# Tuning a minibinder against a Rap1a immunity protein domain

The surface covered by the binder was a largely helical patch on a Rap1a immunity protein domain-containing protein from Gammaproteobacteria. It placed hydrophobic leucine, phenylalanine and isoleucine side chains beside a polar cluster of glutamine, asparagine and aspartate.

Target sequence: MTRITSTLLFALLSTSAYAITEAQFESVRALGKLNGTALNCKYIDETRRMKRSLVSTVPKLRVIGEAFDQSTNDAFLEIISNRQPCPSESTLSQQVDHAIQALSTKFAETPTTLLPKP

Starting design, a 94-residue minibinder: NEEEDEEEDEELKEIAENMKNPNAKQVLKAAIKELKDPDVSKEEKAELRKWIKEIVGAKSKKELRKVKKKIAKSKKLPENLKRILHFFIYLLLQ

Backbone model:
Amino acid sequence: MTRITSTLLFALLSTSAYAITEAQFESVRALGKLNGTALNCKYIDETRRMKRSLVSTVPKLRVIGEAFDQSTNDAFLEIISNRQPCPSESTLSQQVDHAIQALSTKFAETPTTLLPKP
Amino acid sequence: NEEEDEEEDEELKEIAENMKNPNAKQVLKAAIKELKDPDVSKEEKAELRKWIKEIVGAKSKKELRKVKKKIAKSKKLPENLKRILHFFIYLLLQ
């Protein structure tokens, strides 16, 4: 079934360029949305907690950092534009807990294209 | 006057276009867009221009942190404009 060409299996070299799944990007963007909310509402402890979780969970890839930052910016500016009220810090903290858990879950599924470390 | 304001706003737009940090550029453009919002008073626009200029002219992170504190104490800016400016400073401090 996966013989879109045995050559696609040899695309391991190109997918070893750290193929990030859409579900992984979605979990990063969800965290970024909460980060934009936390920054707008000045919940500094939550912004630190999210950044720490991101750094400890995801590979250090520019495309992931860009997705997080863009989602943060978009959420922040949307809140200002729509005059959205701030949730309570405890409400946001629960949302952050769930987003951190989702991030951890999605990135625990390491792509098979990575070679074992010595 | 209005002609000086237009020249000043064009200078700010040029500064935004030349920023290399795409996130800071996006937020500065959002701040500049407020200068054309009819719901923002002339006094609020003048105050916003002043602070944008102080932020982009800051020479160090220490200077940026001082400007951040001054903006927080402003009685001339509505809260949403303060939040945009504080976010801009936050991005520059990264």

From the binder's helix 2, Gln26 hydrogen-bonded to the target's Gln70, Asn73 and Asp74, while Asn23 met target Asn73 and Ala30 rested on target Leu77. From its helix 5, Asn80, Arg83 and Ile84 gathered around target Ile80, Phe87 lay against target Leu39, Asn73 and Phe76, and Tyr90 also reached target Leu39.

All structures and binding changes here came from a prediction model, not from laboratory measurements. Each variant was built from and compared with the parent, meaning the best design up to that point.

## 1. Q26L

With the swap Q26L, predicted binding was much weaker. Binder Gln26 had hydrogen-bonded across the target's polar cluster while leaning on target Asn73 and Leu77. With leucine there, the model could not place the binder reliably. Leucine's side chain cannot form hydrogen bonds, so it probably left the cluster without a partner. The starting design remained the parent.

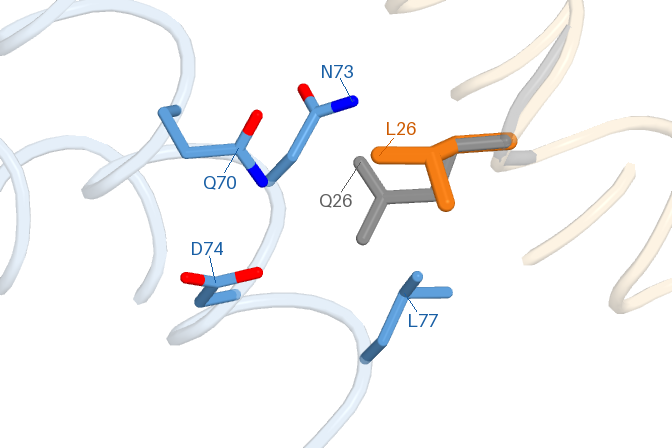
Q26L laid onto the parent's pose, with the old side chain gray, the new one orange, and target Gln70, Asn73, Asp74 and Leu77 blue. Here and below, any dashes link polar atoms that lie close in one sampled model; only those that persist from model to model count as bonds in the text.

## 2. Q26E and F87I

The variant combining Q26E and F87I underperformed in silico and was dropped. The binder adopted a different pose, in which its Glu26 lay against target Ile80, without the former hydrogen bonds. Binder Ile87 kept target Asn73 and Phe76 but exchanged Leu39 for Leu77. A negative charge near target Asp74 may have been unwelcome, although neither swap was tested alone.

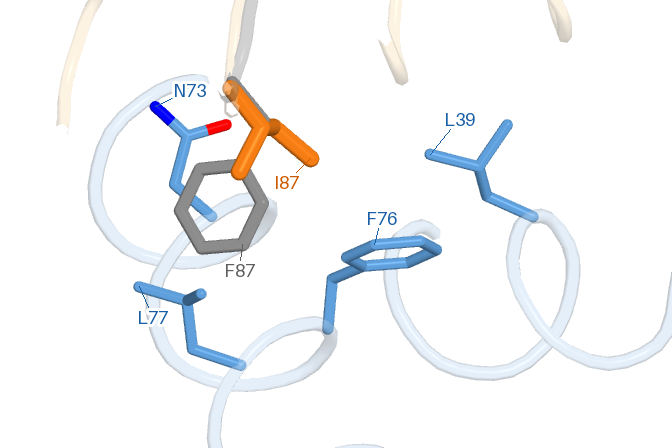
F87I, with the old binder laid onto the new pose, beside target Leu39, Asn73, Phe76 and Leu77.

## 3. I84A

I84A reduced predicted binding. In helix 5, the binder's isoleucine had nestled against target Ile80, whereas alanine only grazed that residue and target Phe76. Trimming the side chain to a methyl group likely left this hydrophobic surface poorly covered. The swap was not kept.

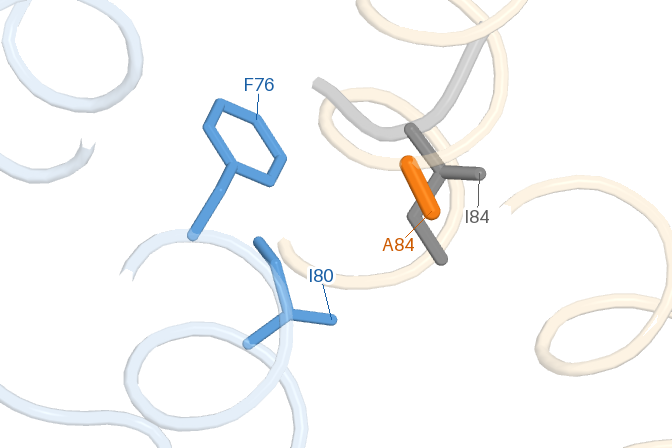
I84A near target Phe76 and Ile80.

## 4. I84L

Predicted binding became much stronger with I84L. Leucine met target Ile80 just as isoleucine had, but contacts changed elsewhere. Binder Val27 reached target Leu77, binder Glu34 formed a salt bridge with target Arg83, and the binder's own Arg83 moved from target Ile80 to Asn40.

Leucine is the same size as isoleucine but branches farther from the backbone and generally suits helices better. That shape may have let both binder helices settle more favorably on the target. This variant became the parent.

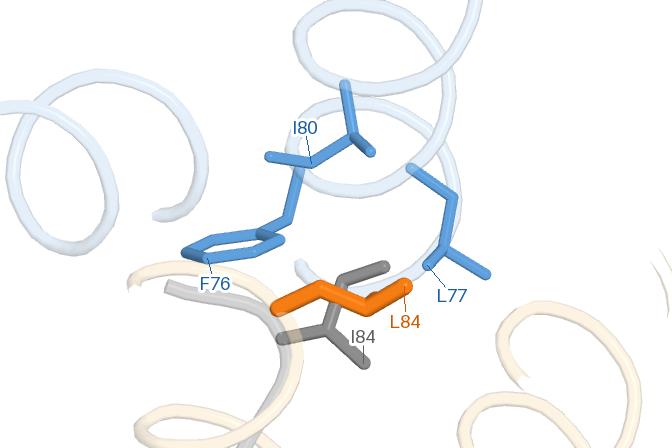
I84L among target Phe76, Leu77 and Ile80.

## 5. L84V

L84V was predicted to be severely damaging. Valine still contacted target Ile80, but binder Glu34 lost its salt bridge and binder Arg83 left target Asn40. Like isoleucine, valine branches right beside the backbone, and it is shorter. Together with the alanine result, this suggested that the position needed both leucine's reach and its shape. The parent kept Leu84.

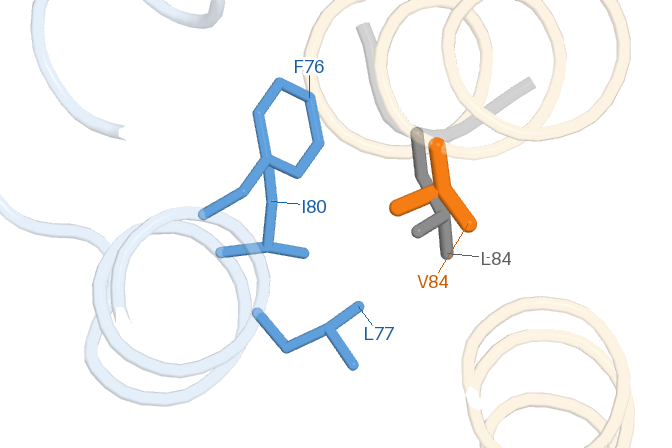
L84V among target Phe76, Leu77 and Ile80.

## 6. A30I and F87D

Pairing A30I with F87D made the design far less likely to bind, by the model. In the parent, Ala30 sat against target Leu77, and Phe87 against target Asn73 and Phe76. The variant yielded no trustworthy pose. Isoleucine may have crowded a tight spot, or aspartate may have put a charge against hydrophobic surface, but the effects could not be separated. Both swaps were discarded.

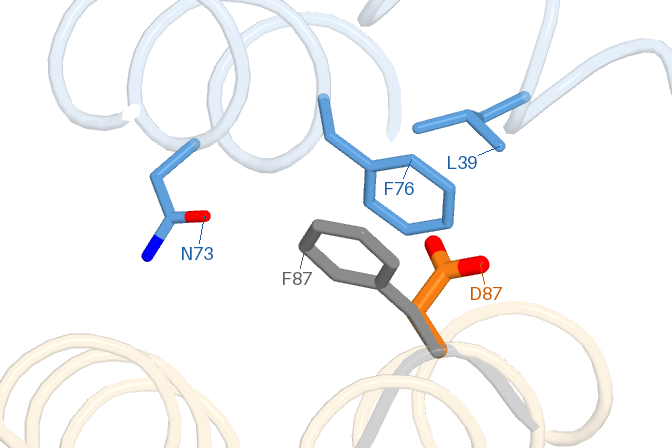
F87D laid onto the parent's pose, with target Leu39, Asn73 and Phe76.

## 7. Q26R and E34W

Together, Q26R and E34W weakened predicted binding. Binder Arg26 replaced glutamine's hydrogen bonds with a salt bridge to target Asp74. Farther along helix 2, binder Trp34 leaned on target Ile80, giving up glutamate's salt bridge to target Arg83. The new contacts apparently did not repay the losses, and the parent stood.

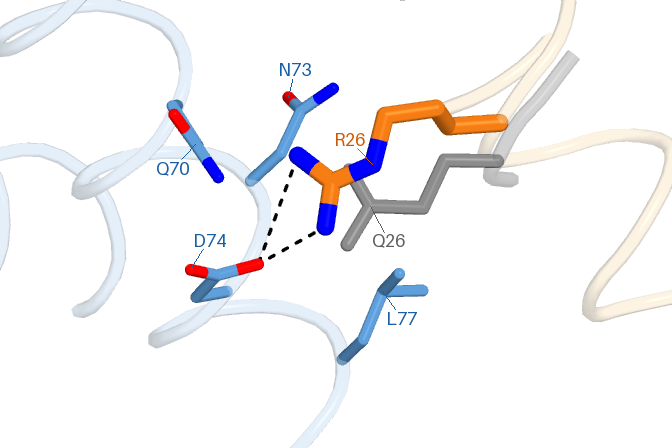
Q26R facing target Gln70, Asn73, Asp74 and Leu77.

## 8. V27L

The V27L variant underperformed the parent in silico. The longer side chain on helix 2 kept target Leu77 and added Asn73. However, binder Asn23 traded its packing and backbone hydrogen bond with target Asn73 for new hydrogen bonds to target Asp69 and Asn73, and binder Glu34 lost its salt bridge. The extra bulk may have nudged the helix, making a local gain costly elsewhere. The binder retained Val27.

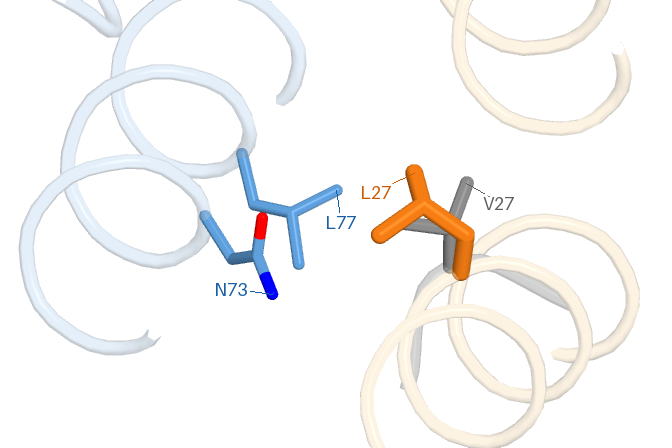
V27L beside target Asn73 and Leu77.

## 9. E79H

Predicted binding was reduced by E79H. The binder's Glu79, in helix 5, had only brushed target Lys42, and histidine found no consistent partner. So faint a contact explained little, although losing a negative charge near a lysine could have mattered. The swap was set aside.

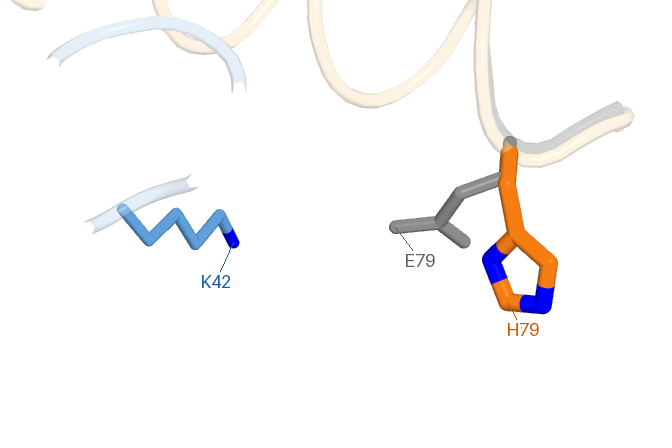
E79H with target Lys42.

## 10. Q26R

On its own, Q26R was predicted to be damaging. Binder Arg26 again paired with target Asp74, at the expense of glutamine's hydrogen bonds and its contact with target Leu77. This swap therefore carried a cost even without E34W. Complementing a charge seemed to be worth less than fitting a compact amide into the polar cluster. The parent was unchanged.

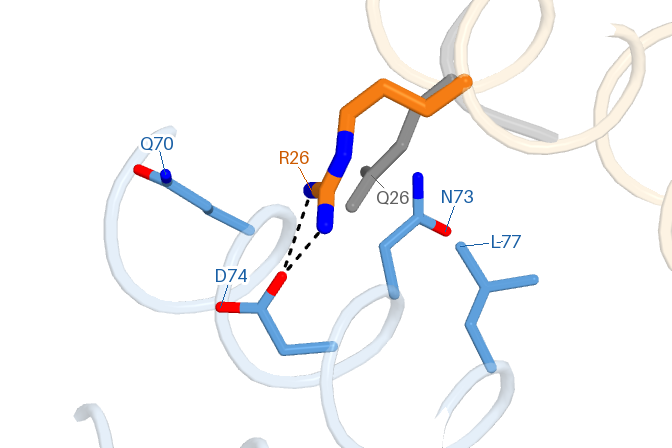
Q26R with target Gln70, Asn73, Asp74 and Leu77.

## 11. N80L

N80L improved predicted binding. The binder's asparagine in helix 5 had scarcely reached target Ile80 and Arg83, while leucine settled against both. A nonpolar side chain plausibly suited them better, since even arginine offers a hydrocarbon stretch beneath its charged tip. This variant, carrying I84L and N80L, became the parent.

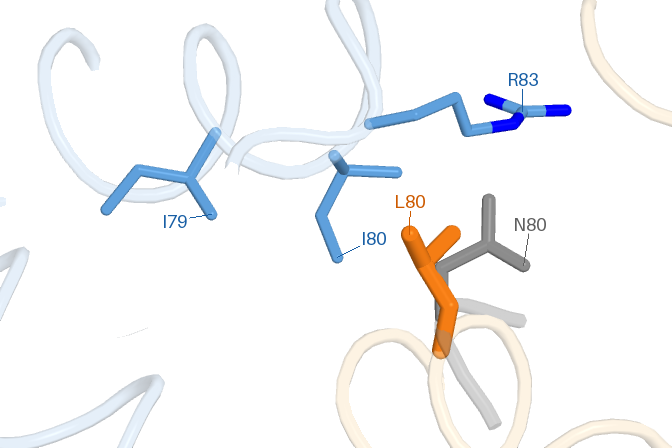
N80L near target Ile79, Ile80 and Arg83.

## 12. E79D and L91V

With E79D and L91V, both in helix 5, the variant outperformed its parent in silico. In that parent, Glu79 had formed a salt bridge with target Lys42, which the shorter aspartate only skimmed. Binder residue 91 made marginal contact with target Asn73 before and after, while binder Phe87 gained target Thr72.

A subtle repositioning may have helped, but the contacts gave no clear explanation, and neither swap could be credited alone. Both were carried forward into the new parent.

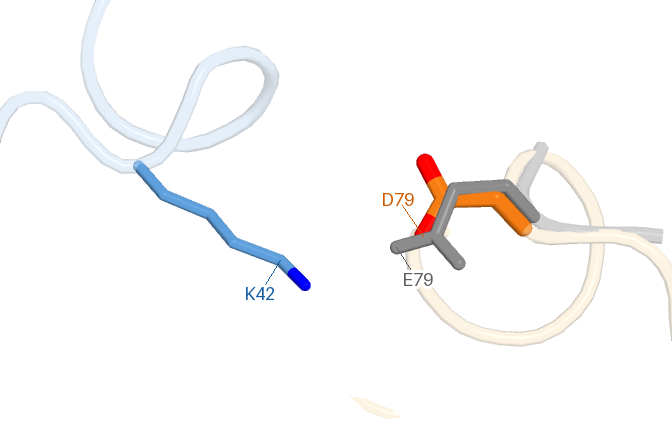
E79D with target Lys42.

## 13. R83L

R83L left the binder less likely to bind, by the model. Its arginine in helix 5 had hydrogen-bonded to target Asn40. Leucine lay against target Asn40, Phe76 and Ile80 but could not make that bond. Meanwhile, binder Leu84 lost target Ile80, and binder Phe87 lost target Thr72. The added hydrophobic contact seemed to come at its neighbors' expense, and the arginine stayed.

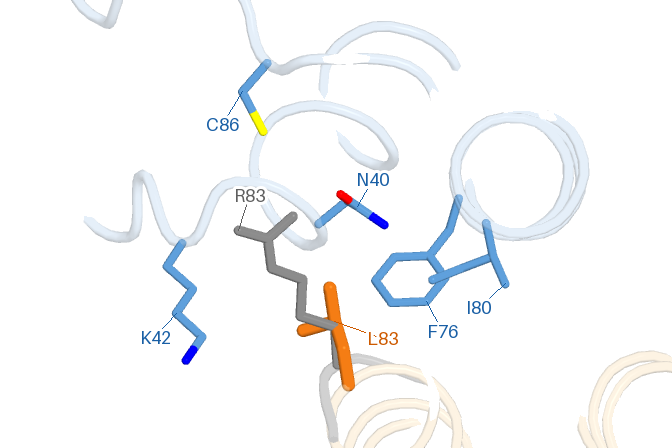
R83L among target Asn40, Lys42, Phe76, Ile80 and Cys86.

## 14. N23G and F87Q

Predicted binding was far weaker after N23G and F87Q. Binder Gly23 preserved the backbone hydrogen bond to target Asn73 but lost the packing there. Binder Gln87 hydrogen-bonded to target Asn73 and kept Phe76, but no longer rested on Thr72. Binder Arg83 also picked up target Ile80. Losing the aromatic ring, loosening helix 2 with glycine, or both could have been responsible. Neither swap was retained.

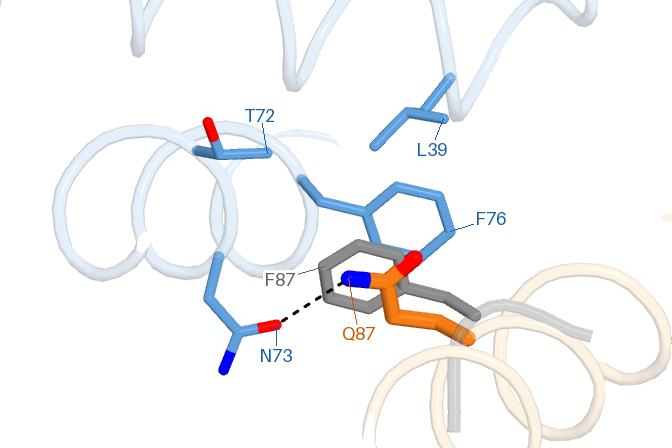
F87Q beside target Leu39, Thr72, Asn73 and Phe76.

## 15. N23Y

N23Y was predicted to be tolerated, with binding essentially unchanged. Binder Tyr23 kept the backbone hydrogen bond to target Asn73 and spread over target Asp69, Gln70 and Asn73, while binder Phe87 lost target Thr72. The position evidently had room for a ring, but the broader contact brought no net benefit. The parent kept Asn23.

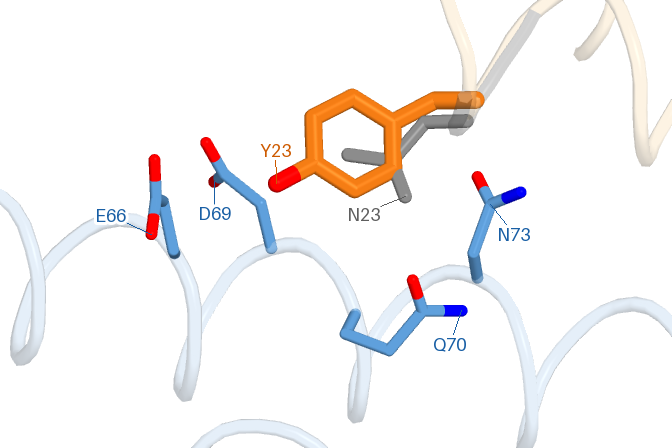
N23Y near target Glu66, Asp69, Gln70 and Asn73.

## 16. L80A and Y90I

Combining L80A and Y90I reduced predicted binding. Binder Ala80 hardly reached target Ile80 and Arg83, and binder Ile90 lost tyrosine's contact with target Leu39. A salt bridge from Asp37, in a binder loop, to target Arg83 disappeared, and binder Asn23 exchanged its usual contacts with target Asn73 for a different hydrogen bond. Thinner packing along helix 5 was a likely cause, though each swap's share was unknown. Both were dropped.

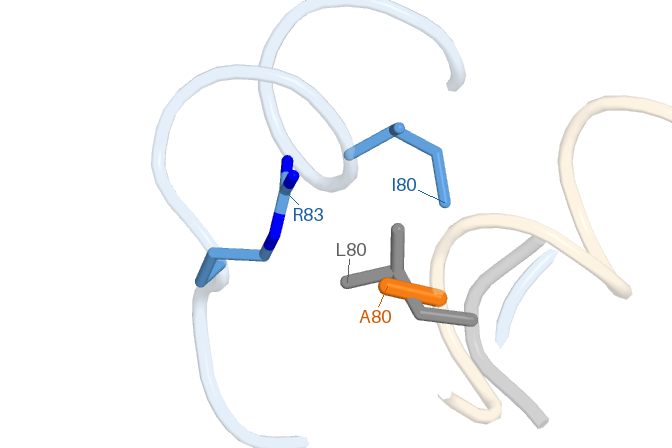
L80A with target Ile80 and Arg83.

## 17. Q26F

The Q26F variant underperformed by a wide margin in silico. Phenylalanine still lay against target Asn73 and Leu77, but the hydrogen bonds to target Asn73 and Asp74 vanished. Binder Val27 lost target Leu77, and binder Asn23 rearranged as it had with V27L. As with Q26L, hydrophobic bulk appeared unable to replace glutamine's polar fit, so the parent stood.

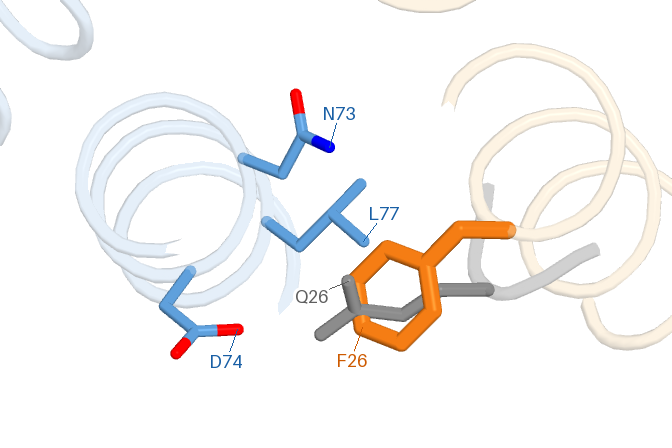
Q26F facing target Asn73, Asp74 and Leu77.

## The final design

The best design was variant 12, carrying E79D, N80L, I84L and L91V. Its predicted binding was much stronger than the starting design's, and its interface was modelled with confidence.

Final sequence: NEEEDEEEDEELKEIAENMKNPNAKQVLKAAIKELKDPDVSKEEKAELRKWIKEIVGAKSKKELRKVKKKIAKSKKLPDLLKRLLHFFIYVLLQ

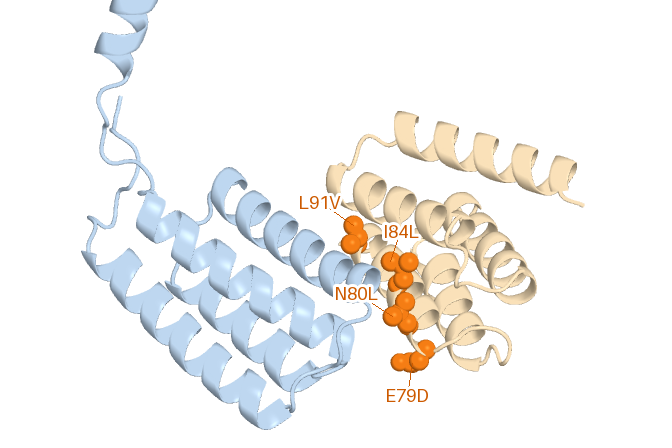
The final complex, with the target pale blue, the binder pale orange, and side chains that differ from the start as orange spheres.

## What this target wants from a binder

On the binder's helix 2, the predictions favored glutamine at position 26, hydrogen-bonding to target Asn73 and Asp74. Leucine, phenylalanine and arginine all fared worse there. Compact Val27 and Ala30 covered target Leu77, while binder position 23 accepted asparagine or tyrosine. The binder's acidic Glu34 and Asp37 paired with target Arg83.

On helix 5, the predictions favored leucines at binder positions 80 and 84 around target Ile80, and arginine at 83 for target Asn40. The binder's aromatic Phe87 covered target Thr72, Asn73 and Phe76, and its Tyr90 covered target Leu39. Evidence for binder positions 30, 34, 87 and 90, and for Asp79 with Val91, came only from paired swaps, and position 37 was never varied.

The predictions argued against alanine or side chains that branch beside the backbone at binder position 84, a larger residue at 27, and histidine at 79. They also disfavored trading the hydrogen bonds at binder positions 26 and 83 for hydrophobic contact.